# Reading a minibinder interface one substitution at a time

The starting design is a 75-residue minibinder that lays two helices and their connecting loop against an unannotated protein from Actinomycetota. The target sequence may be just one domain of that protein.

Target: MLPNPLRDRFGYTANLEFYGHEDLATVLVRAAKQLALAAETQAIELIASRSRGTPRVANRLLRRVRDFALVDGAGVITAEVAKKALELYEVDSLGLDRLDKQILEALIVKFQGKPVGLSTLAVAIGEEPDTIESVVEPYLLREGLIQRTSKGRQATSLAYRHLGASESS

Starting binder: SEELIMLLKMLAKANMRIADNEEEISDNIIALQSEMWKDDPQGRKDFSLMLNEAIAEFRLTKRHAARLIRRIEAL

Backbone model:
């Protein structure tokens, strides 16, 4: 059951509730049916694997893959089409998109691994603090790519490894 | 100026996000009005959540775009 007060505030919603892979695949099958899309099972599985445990991200990615398929895939979402689309949209194997990576890169490179407060990070990225805190940060925390300290957000060793960045020691 | 170019690029990205949110909102409203959820209450809940999140992002992005426009006008 979803927390009712958070849904009423448009953006505080249960973004801390993460779906398993199979539940996301089910969301995607429903979305493909709603949009009347021909999608292979393997394409659905691939999109689900990059959806950050989040039904809305899954639905958004499916729509982006659909758009690509209309241009380059004759309107059919095969595994190959989905893979090419995800590469074009820069959604990596953990489902990190450009905004996620901008945040990690700012923490690692711009701020040299030091903890960074939310408002400072928001200005550096050009994003709303609420978007970072409610949409992006929960997933990065869950995957262990960032940690919260008393002095702010800090990238972890896992984040350095994922981005191929060297730690200063 | 480099700041103007940066702000225009940010505004263009915000406008694209707004358009994407509008399409997502429209599709979810249409889906929630359909009969496909008759025996699928979990699916209905999932799409309702996605709609609420899209509306929230739409509103946040509209505010962000408005701030970008004001910064551009102040140059």
């Amino acid at each position: 059951m979803l927390p009712n007060p958070l849904r009423d505030r448009f953006g505080y919603t249960a973004n801390l509730e993460f779906y398993g892979h199979e539940d996301l695949a089910t969301v995607l099958v429903r979305a493909a049916k709603q949009l009347a899309l021909a999608a292979e099972t393997q394409a659905i599985e691939l999109i689900a694997s990059r959806s950050r445990g989040t039904p809305r991200v899954a639905n958004r990615l499916l729509r982006r893959v659909r758009d690509f398929a209309l241009v380059d895939g004759a309107g059919v979402i095969t595994a190959e089409v989905a893979k090419k689309a995800l590469e074009l949209y820069e959604v990596d194997s953990l489902g990190l998109d450009r905004l996620d990576k901008q945040i990690l890169e700012a923490l690692i490179v711009k701020f040299q691994g030091k903890p960074v407060g939310l408002s400072t990070l928001a200005v550096a990225i050009g994003e709303e603090p609420d978007t970072i805190e409610s949409v992006v940060e929960p997933y990065l925390l869950r995957e262990g790519l960032i940690q919260r300290t008393s002095k702010g957000r800090q990238a972890t060793s896992l984040a350095y490894r994922h981005l191929g960045a060297s730690e200063s020691s | 100026s480099e700041e103007l170019i940066m702000l225009l690029k940010m505004l263009a990205k915000a406008n694209m996000r707004i358009a994407d949110n509008e399409e997502e909102i429209s599709d979810n409203i249409i889906a929630l009005q359909s009969e496909m959820w008759k025996d699928d209450p979990q699916g209905r809940k999932d799409f309702s959540l996605m709609l609420n999140e899209a509306i929230a992002e739409f509103r946040l992005t509209k505010r962000h775009a408005a701030r970008l426009i004001r910064r551009i006008e102040a140059l």

Acidic side chains on both binder helices face the target's Arg56, Arg60, Arg63 and Arg66. The binder's loop lies over target Arg30, Lys33 and Gln34, while the far end of helix 2 reaches target Glu128 and Asp130.

All structures and binding outcomes here are computed, and none has been checked by experiment. Each mutant is compared with the parent sequence, meaning the best design up to that point.

## M50H

Binder Met50, in helix 2, rests against target Pro55, Arg56 and Asn59. The binder bearing M50H is predicted to engage the target far less tightly than the parent sequence does. It has no reliable bound structure to inspect, but a rigid, polar ring is probably a poor replacement for a flexible hydrophobic chain here.

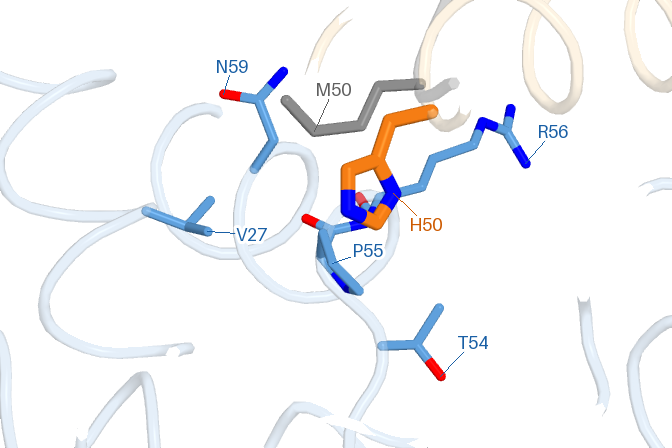
M50H overlaid on the parent's pose near target Pro55, Arg56 and Asn59, with the old side chain gray, the new one orange and target residues blue. Each close-up shows one of several predicted models, with close polar atoms joined by dashes; the discussion ignores those that don't recur across predictions.

## M50Y

Tyrosine now replaces the same methionine beside target Pro55, Arg56 and Asn59. The predicted effect on binding is unfavorable, though less severe than with histidine. The placement is again uncertain, and the likely lesson is that methionine molds to this surface better than either ring.

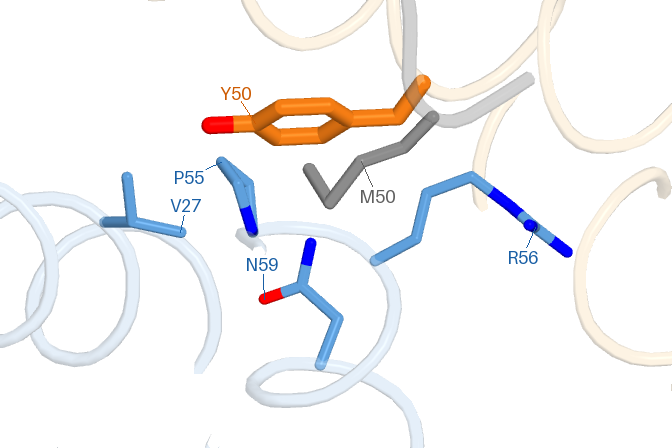
M50Y with target Val27, Pro55, Arg56 and Asn59.

## M36W

Met36, in the binder's loop, leans on target Lys33 and Gln34. In terms of predicted binding, M36W is neither a clear gain nor a clear loss, so methionine stays. Tryptophan touches the same residues, while binder Trp37 loses contact with target Arg30. The site seems to accept extra bulk without rewarding it.

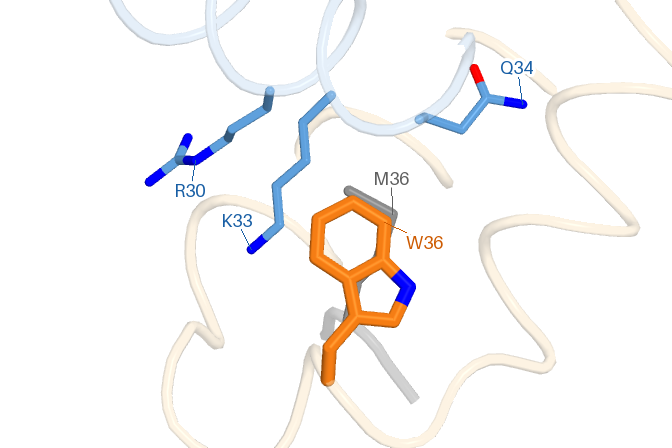
M36W beside target Arg30, Lys33 and Gln34.

## H64N

Binder His64, in helix 2, sits against target Glu128. H64N is expected to improve binding, and this mutant becomes the parent sequence. Asparagine keeps that contact, and binder Lys13 gains a hydrogen bond to the backbone of target Gly126. Removing the ring may let the binder settle more comfortably against this target loop.

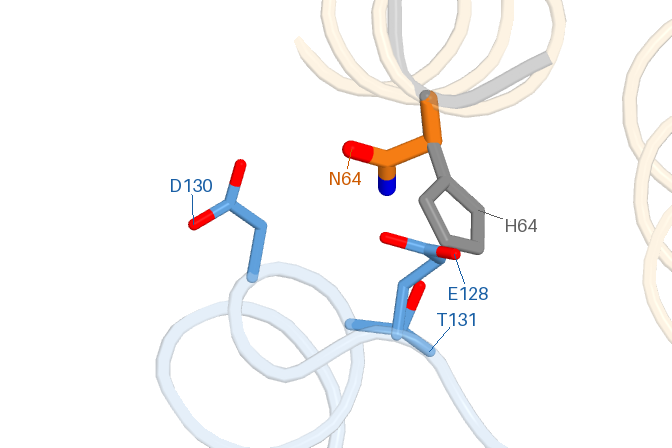
H64N near target Glu128, Asp130 and Thr131, with the previous binder overlaid on the new pose.

## D27I

Asp27, in binder helix 1, lies against target Arg63 and forms a salt bridge with it. Bearing the D27I substitution, the binder is predicted to bind much less strongly. No dependable pose emerges. Isoleucine cannot pair with arginine's charge, which plausibly accounts for the loss.

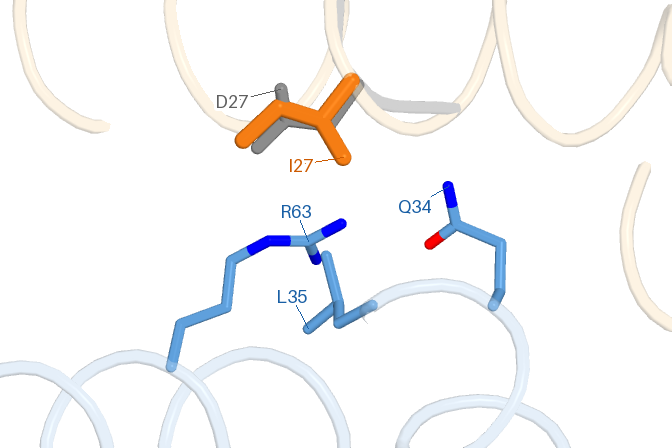
D27I overlaid on the parent's pose, with target Gln34, Leu35 and Arg63.

## A31L

Binder Ala31, in helix 1, touches target Gln34. With A31L, the modelled binder engages the target far less tightly than the parent sequence does. Leucine still meets Gln34, and binder Asn64 even gains a hydrogen bond to target Thr131, so the contacts don't explain the drop. There may be room for only a small side chain.

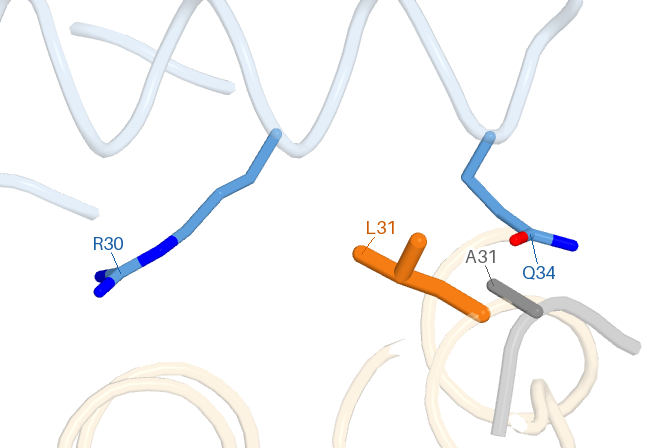
A31L next to target Arg30 and Gln34.

## R67E

Arg67, late in binder helix 2, forms salt bridges with target Glu128 and Asp130. Reversing its charge with R67E is computed to be unfavorable. The glutamate finds no lasting partner, and the same acidic residues probably repel it.

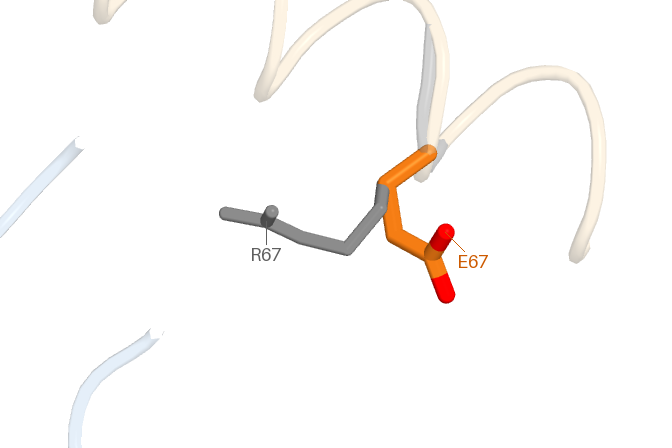
R67E with the previous binder overlaid on the new pose and no target residue near enough to draw.

## F58Y

Phe58, in binder helix 2, makes no persistent contact with the target. In terms of predicted binding, F58Y is an improvement, so the parent sequence becomes H64N+F58Y. Tyrosine makes no persistent contact either, leaving the gain unexplained. Its hydroxyl could act indirectly, through the binder's own structure.

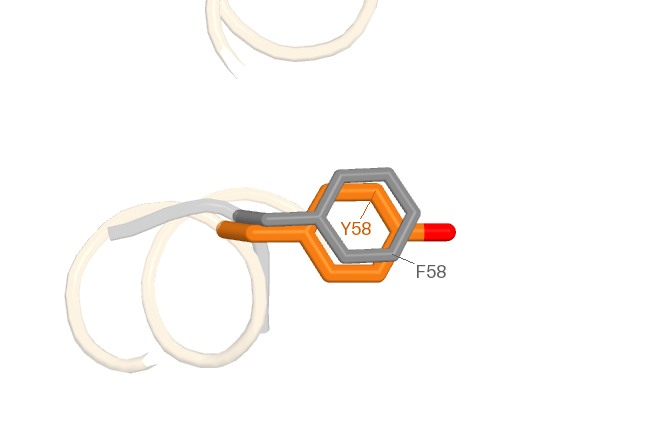
F58Y, with no target residue close enough to show.

## E53Y

Binder Glu53, in helix 2, only grazes target Leu6, Leu16 and Arg56. E53Y is expected to weaken binding sharply, and the mutant cannot be placed with confidence. The ring may be too bulky, or the negative charge near Arg56 may matter more than such light contact suggests.

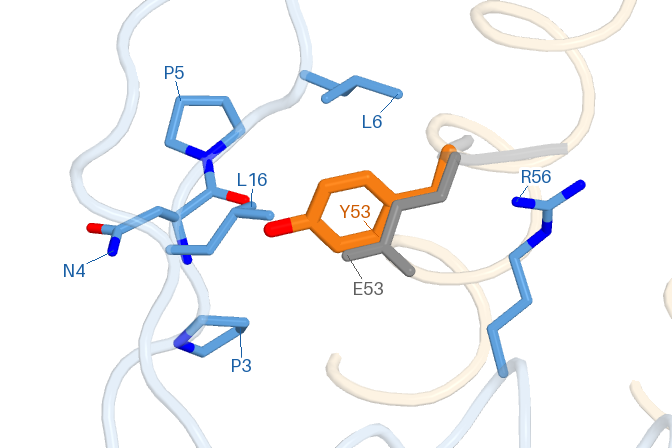
E53Y overlaid on the parent's pose, with target residues including Leu6, Leu16 and Arg56.

## D40N

Asp40, in the binder's loop, makes a salt bridge with target Arg30. Bearing D40N, the binder is predicted to bind far less strongly, and its bound position becomes uncertain. Asparagine is nearly the same shape as aspartate but neutral, which points to the charge as the important feature.

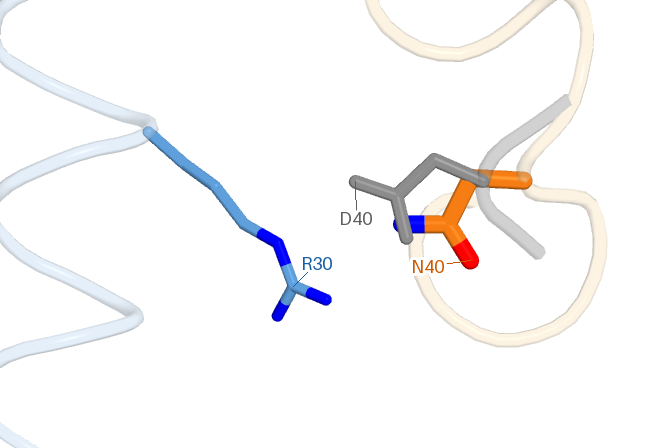
D40N overlaid on the parent's pose beside target Arg30.

## E24N

Glu24, in binder helix 1, lies along target Arg56 and pairs with the charges of both Arg56 and Arg60. The E24N mutant is predicted to engage the target less tightly than the parent sequence does. Asparagine hydrogen-bonds to target Asn59 and Arg63 instead, and binder Asp20 gains a salt bridge to target Arg64. These apparently do not make up for the original charge pairs.

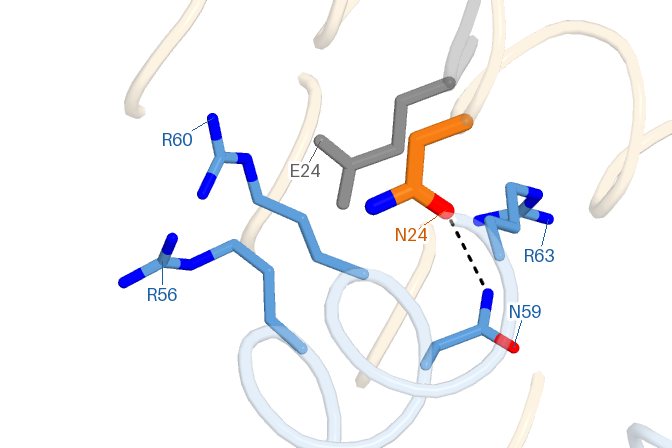
E24N among target Arg56, Asn59, Arg60 and Arg63.

## R17L

Binder Arg17, in helix 1, forms a salt bridge with target Glu127. The prediction for R17L is unfavorable. Leucine merely brushes target Arg60, and nearby polar contacts rearrange. Losing the positive partner for Glu127 is the simplest explanation.

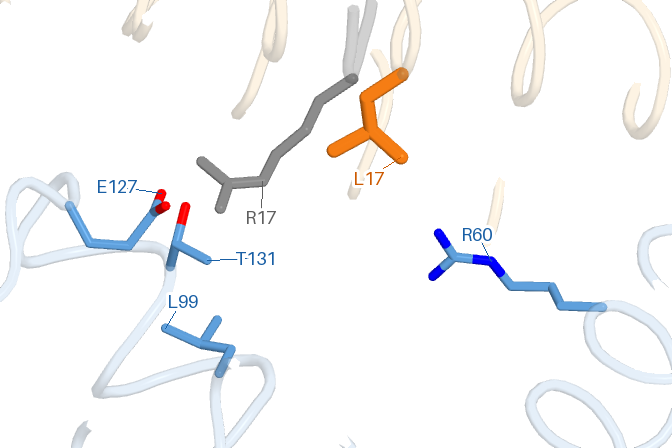
R17L with target Arg60, Leu99, Glu127 and Thr131.

## N64K

In the current parent sequence, binder Asn64 touches target Glu128 and hydrogen-bonds to Asp130 and Thr131. For predicted binding, N64K is roughly neither a gain nor a loss, and asparagine is retained. Lysine holds no steady contact, and binder Met10 and Arg17 lose contacts with the target loop. Meanwhile, binder Asn21 and Glu24 gain polar contacts with target Arg56 and Arg63, respectively. Either these compensate, or asparagine's hydrogen bonds contribute little.

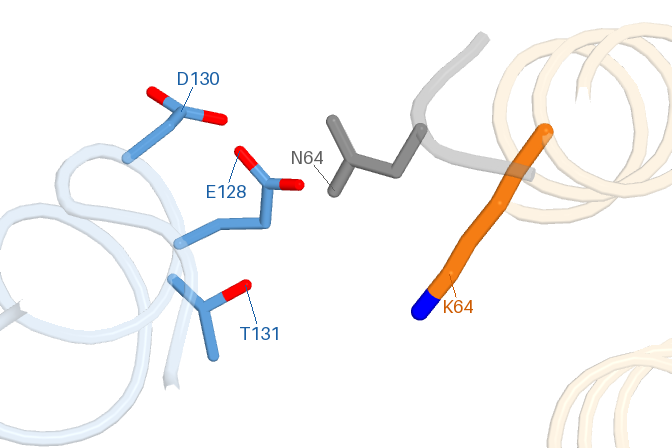
N64K near target Glu128, Asp130 and Thr131.

## A56S

Binder Ala56, in helix 2, nestles against target Leu6. A56S is expected to weaken binding. Serine does not maintain the contact, probably because its hydroxyl suits a leucine surface less well than alanine's methyl group does.

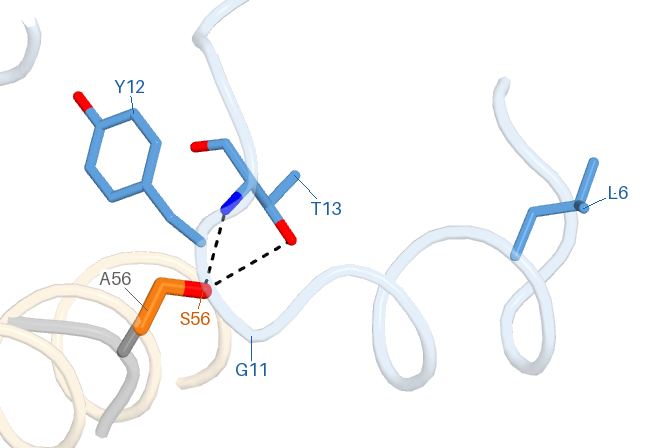
A56S with target Leu6, Gly11, Tyr12 and Thr13.

## I30S

Ile30, in binder helix 1, has no regular partner on the target. Bearing I30S, the binder is predicted to bind more strongly, and the substitution joins the parent sequence. Serine only skims target Gln34, but binder Glu23 gains salt bridges to target Arg63 and Arg66, while binder Met36, Phe47 and Met50 lose some packing. The smaller residue may allow a shift that favors charge pairing.

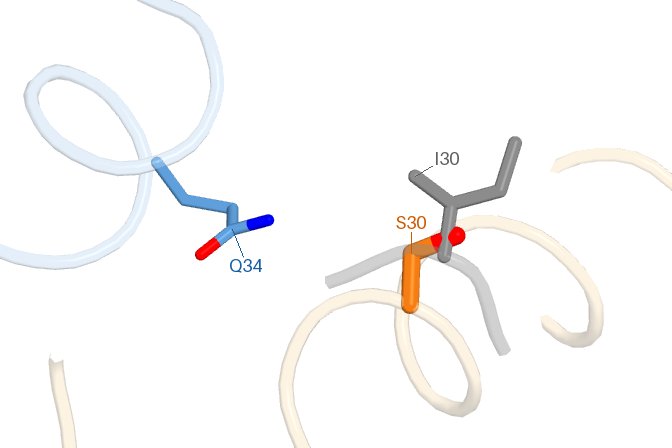
I30S beside target Gln34.

## A31Q

Binder Ala31 still rests on target Gln34. The binder bearing A31Q is modelled to engage the target far less tightly than the parent sequence does. Glutamine keeps that contact, but binder Glu23 loses its salt bridges to target Arg63 and Arg64. Since hydrophobic leucine and polar glutamine both fare badly, size is the likely problem.

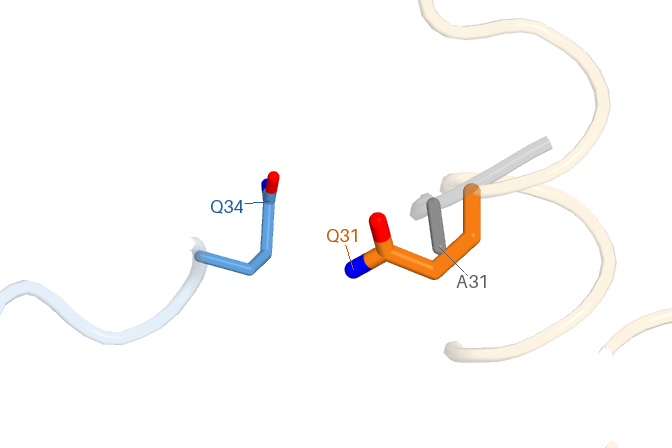
A31Q beside target Gln34.

## N64Y

Tyrosine replaces binder Asn64, which contacts target Glu128 and hydrogen-bonds to Asp130 and Thr131. The computed effect is unfavorable. Tyrosine keeps only the Glu128 contact, and binder Met10 loses touch with target Glu127 and Glu128. Lysine is tolerated without those hydrogen bonds, so the better inference is that rings, whether histidine or tyrosine, fit awkwardly here.

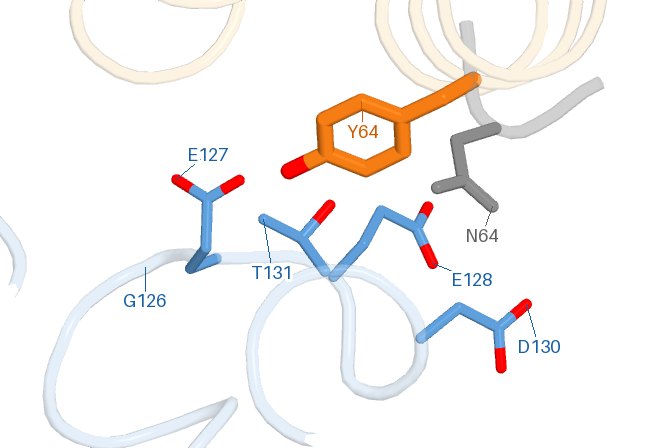
N64Y with target Gly126, Glu127, Glu128, Asp130 and Thr131.

## M10K

Met10, in binder helix 1, lies across target Gly126, Glu127 and Glu128. In terms of predicted binding, M10K is a step backward. Lysine retains only the Gly126 contact and forms no salt bridge, while binder Asn64 loses its hydrogen bond to target Asp130. Despite the acidic surroundings, this position seems to contribute through packing.

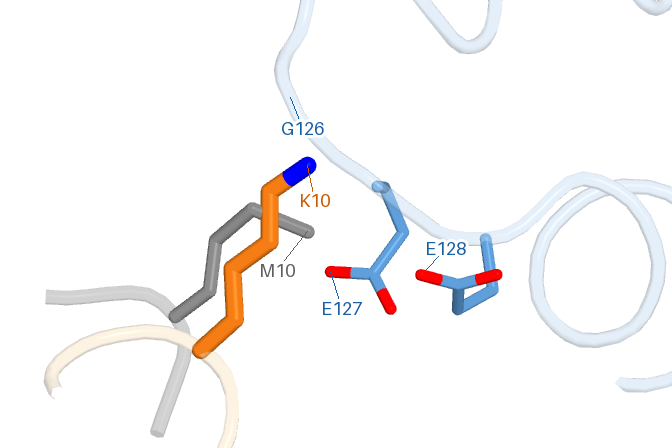
M10K near target Gly126, Glu127 and Glu128.

## What this target wants from a binder

The best design in the series is I30S+F58Y+H64N. It is predicted to bind far better than the starting design, with a confidently modelled interface.

Final binder: SEELIMLLKMLAKANMRIADNEEEISDNISALQSEMWKDDPQGRKDFSLMLNEAIAEYRLTKRNAARLIRRIEAL

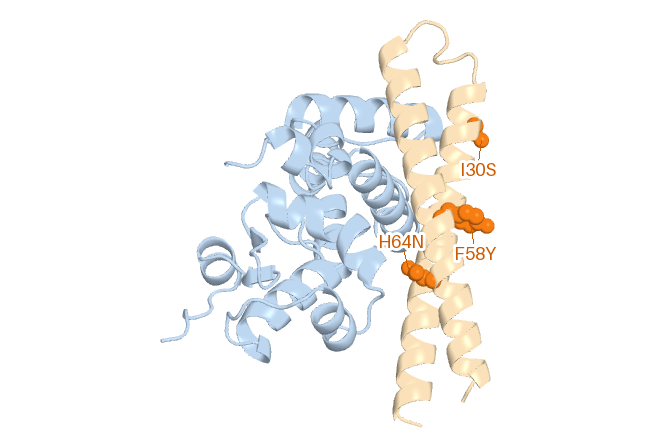
The final complex, with the target pale blue, the binder pale orange and side chains that differ from the start as orange spheres.

The predictions favor acidic side chains opposite the target's arginines. Binder Asp27 pairs with target Arg63, binder Asp40 with target Arg30, and binder Glu24 with target Arg56, Arg60 and Arg63. Even the amides tried at 24 and 40 fall short, and binder Glu53 is strongly preferred to tyrosine. Binder Asp20, Glu23, Asp46 and Glu57 extend this network in the model, though no mutant tests them. Opposite the target's acidic Glu127 and Glu128, the preference reverses, favoring binder Arg17 and Arg67.

The favored packing residues on the binder are flexible methionines at 10 and 50 and small, nonpolar alanines at 31 and 56, while position 36 accepts methionine or tryptophan. Position 64 does best with asparagine or lysine. Serine at 30 and tyrosine at 58 help with little or no direct contact, so positions just off the interface deserve attention too.

The predictions argue against removing or reversing the paired charges, putting histidine or tyrosine at binder position 50 or 64, adding polarity at 10 or 56, and enlarging the side chain at 31.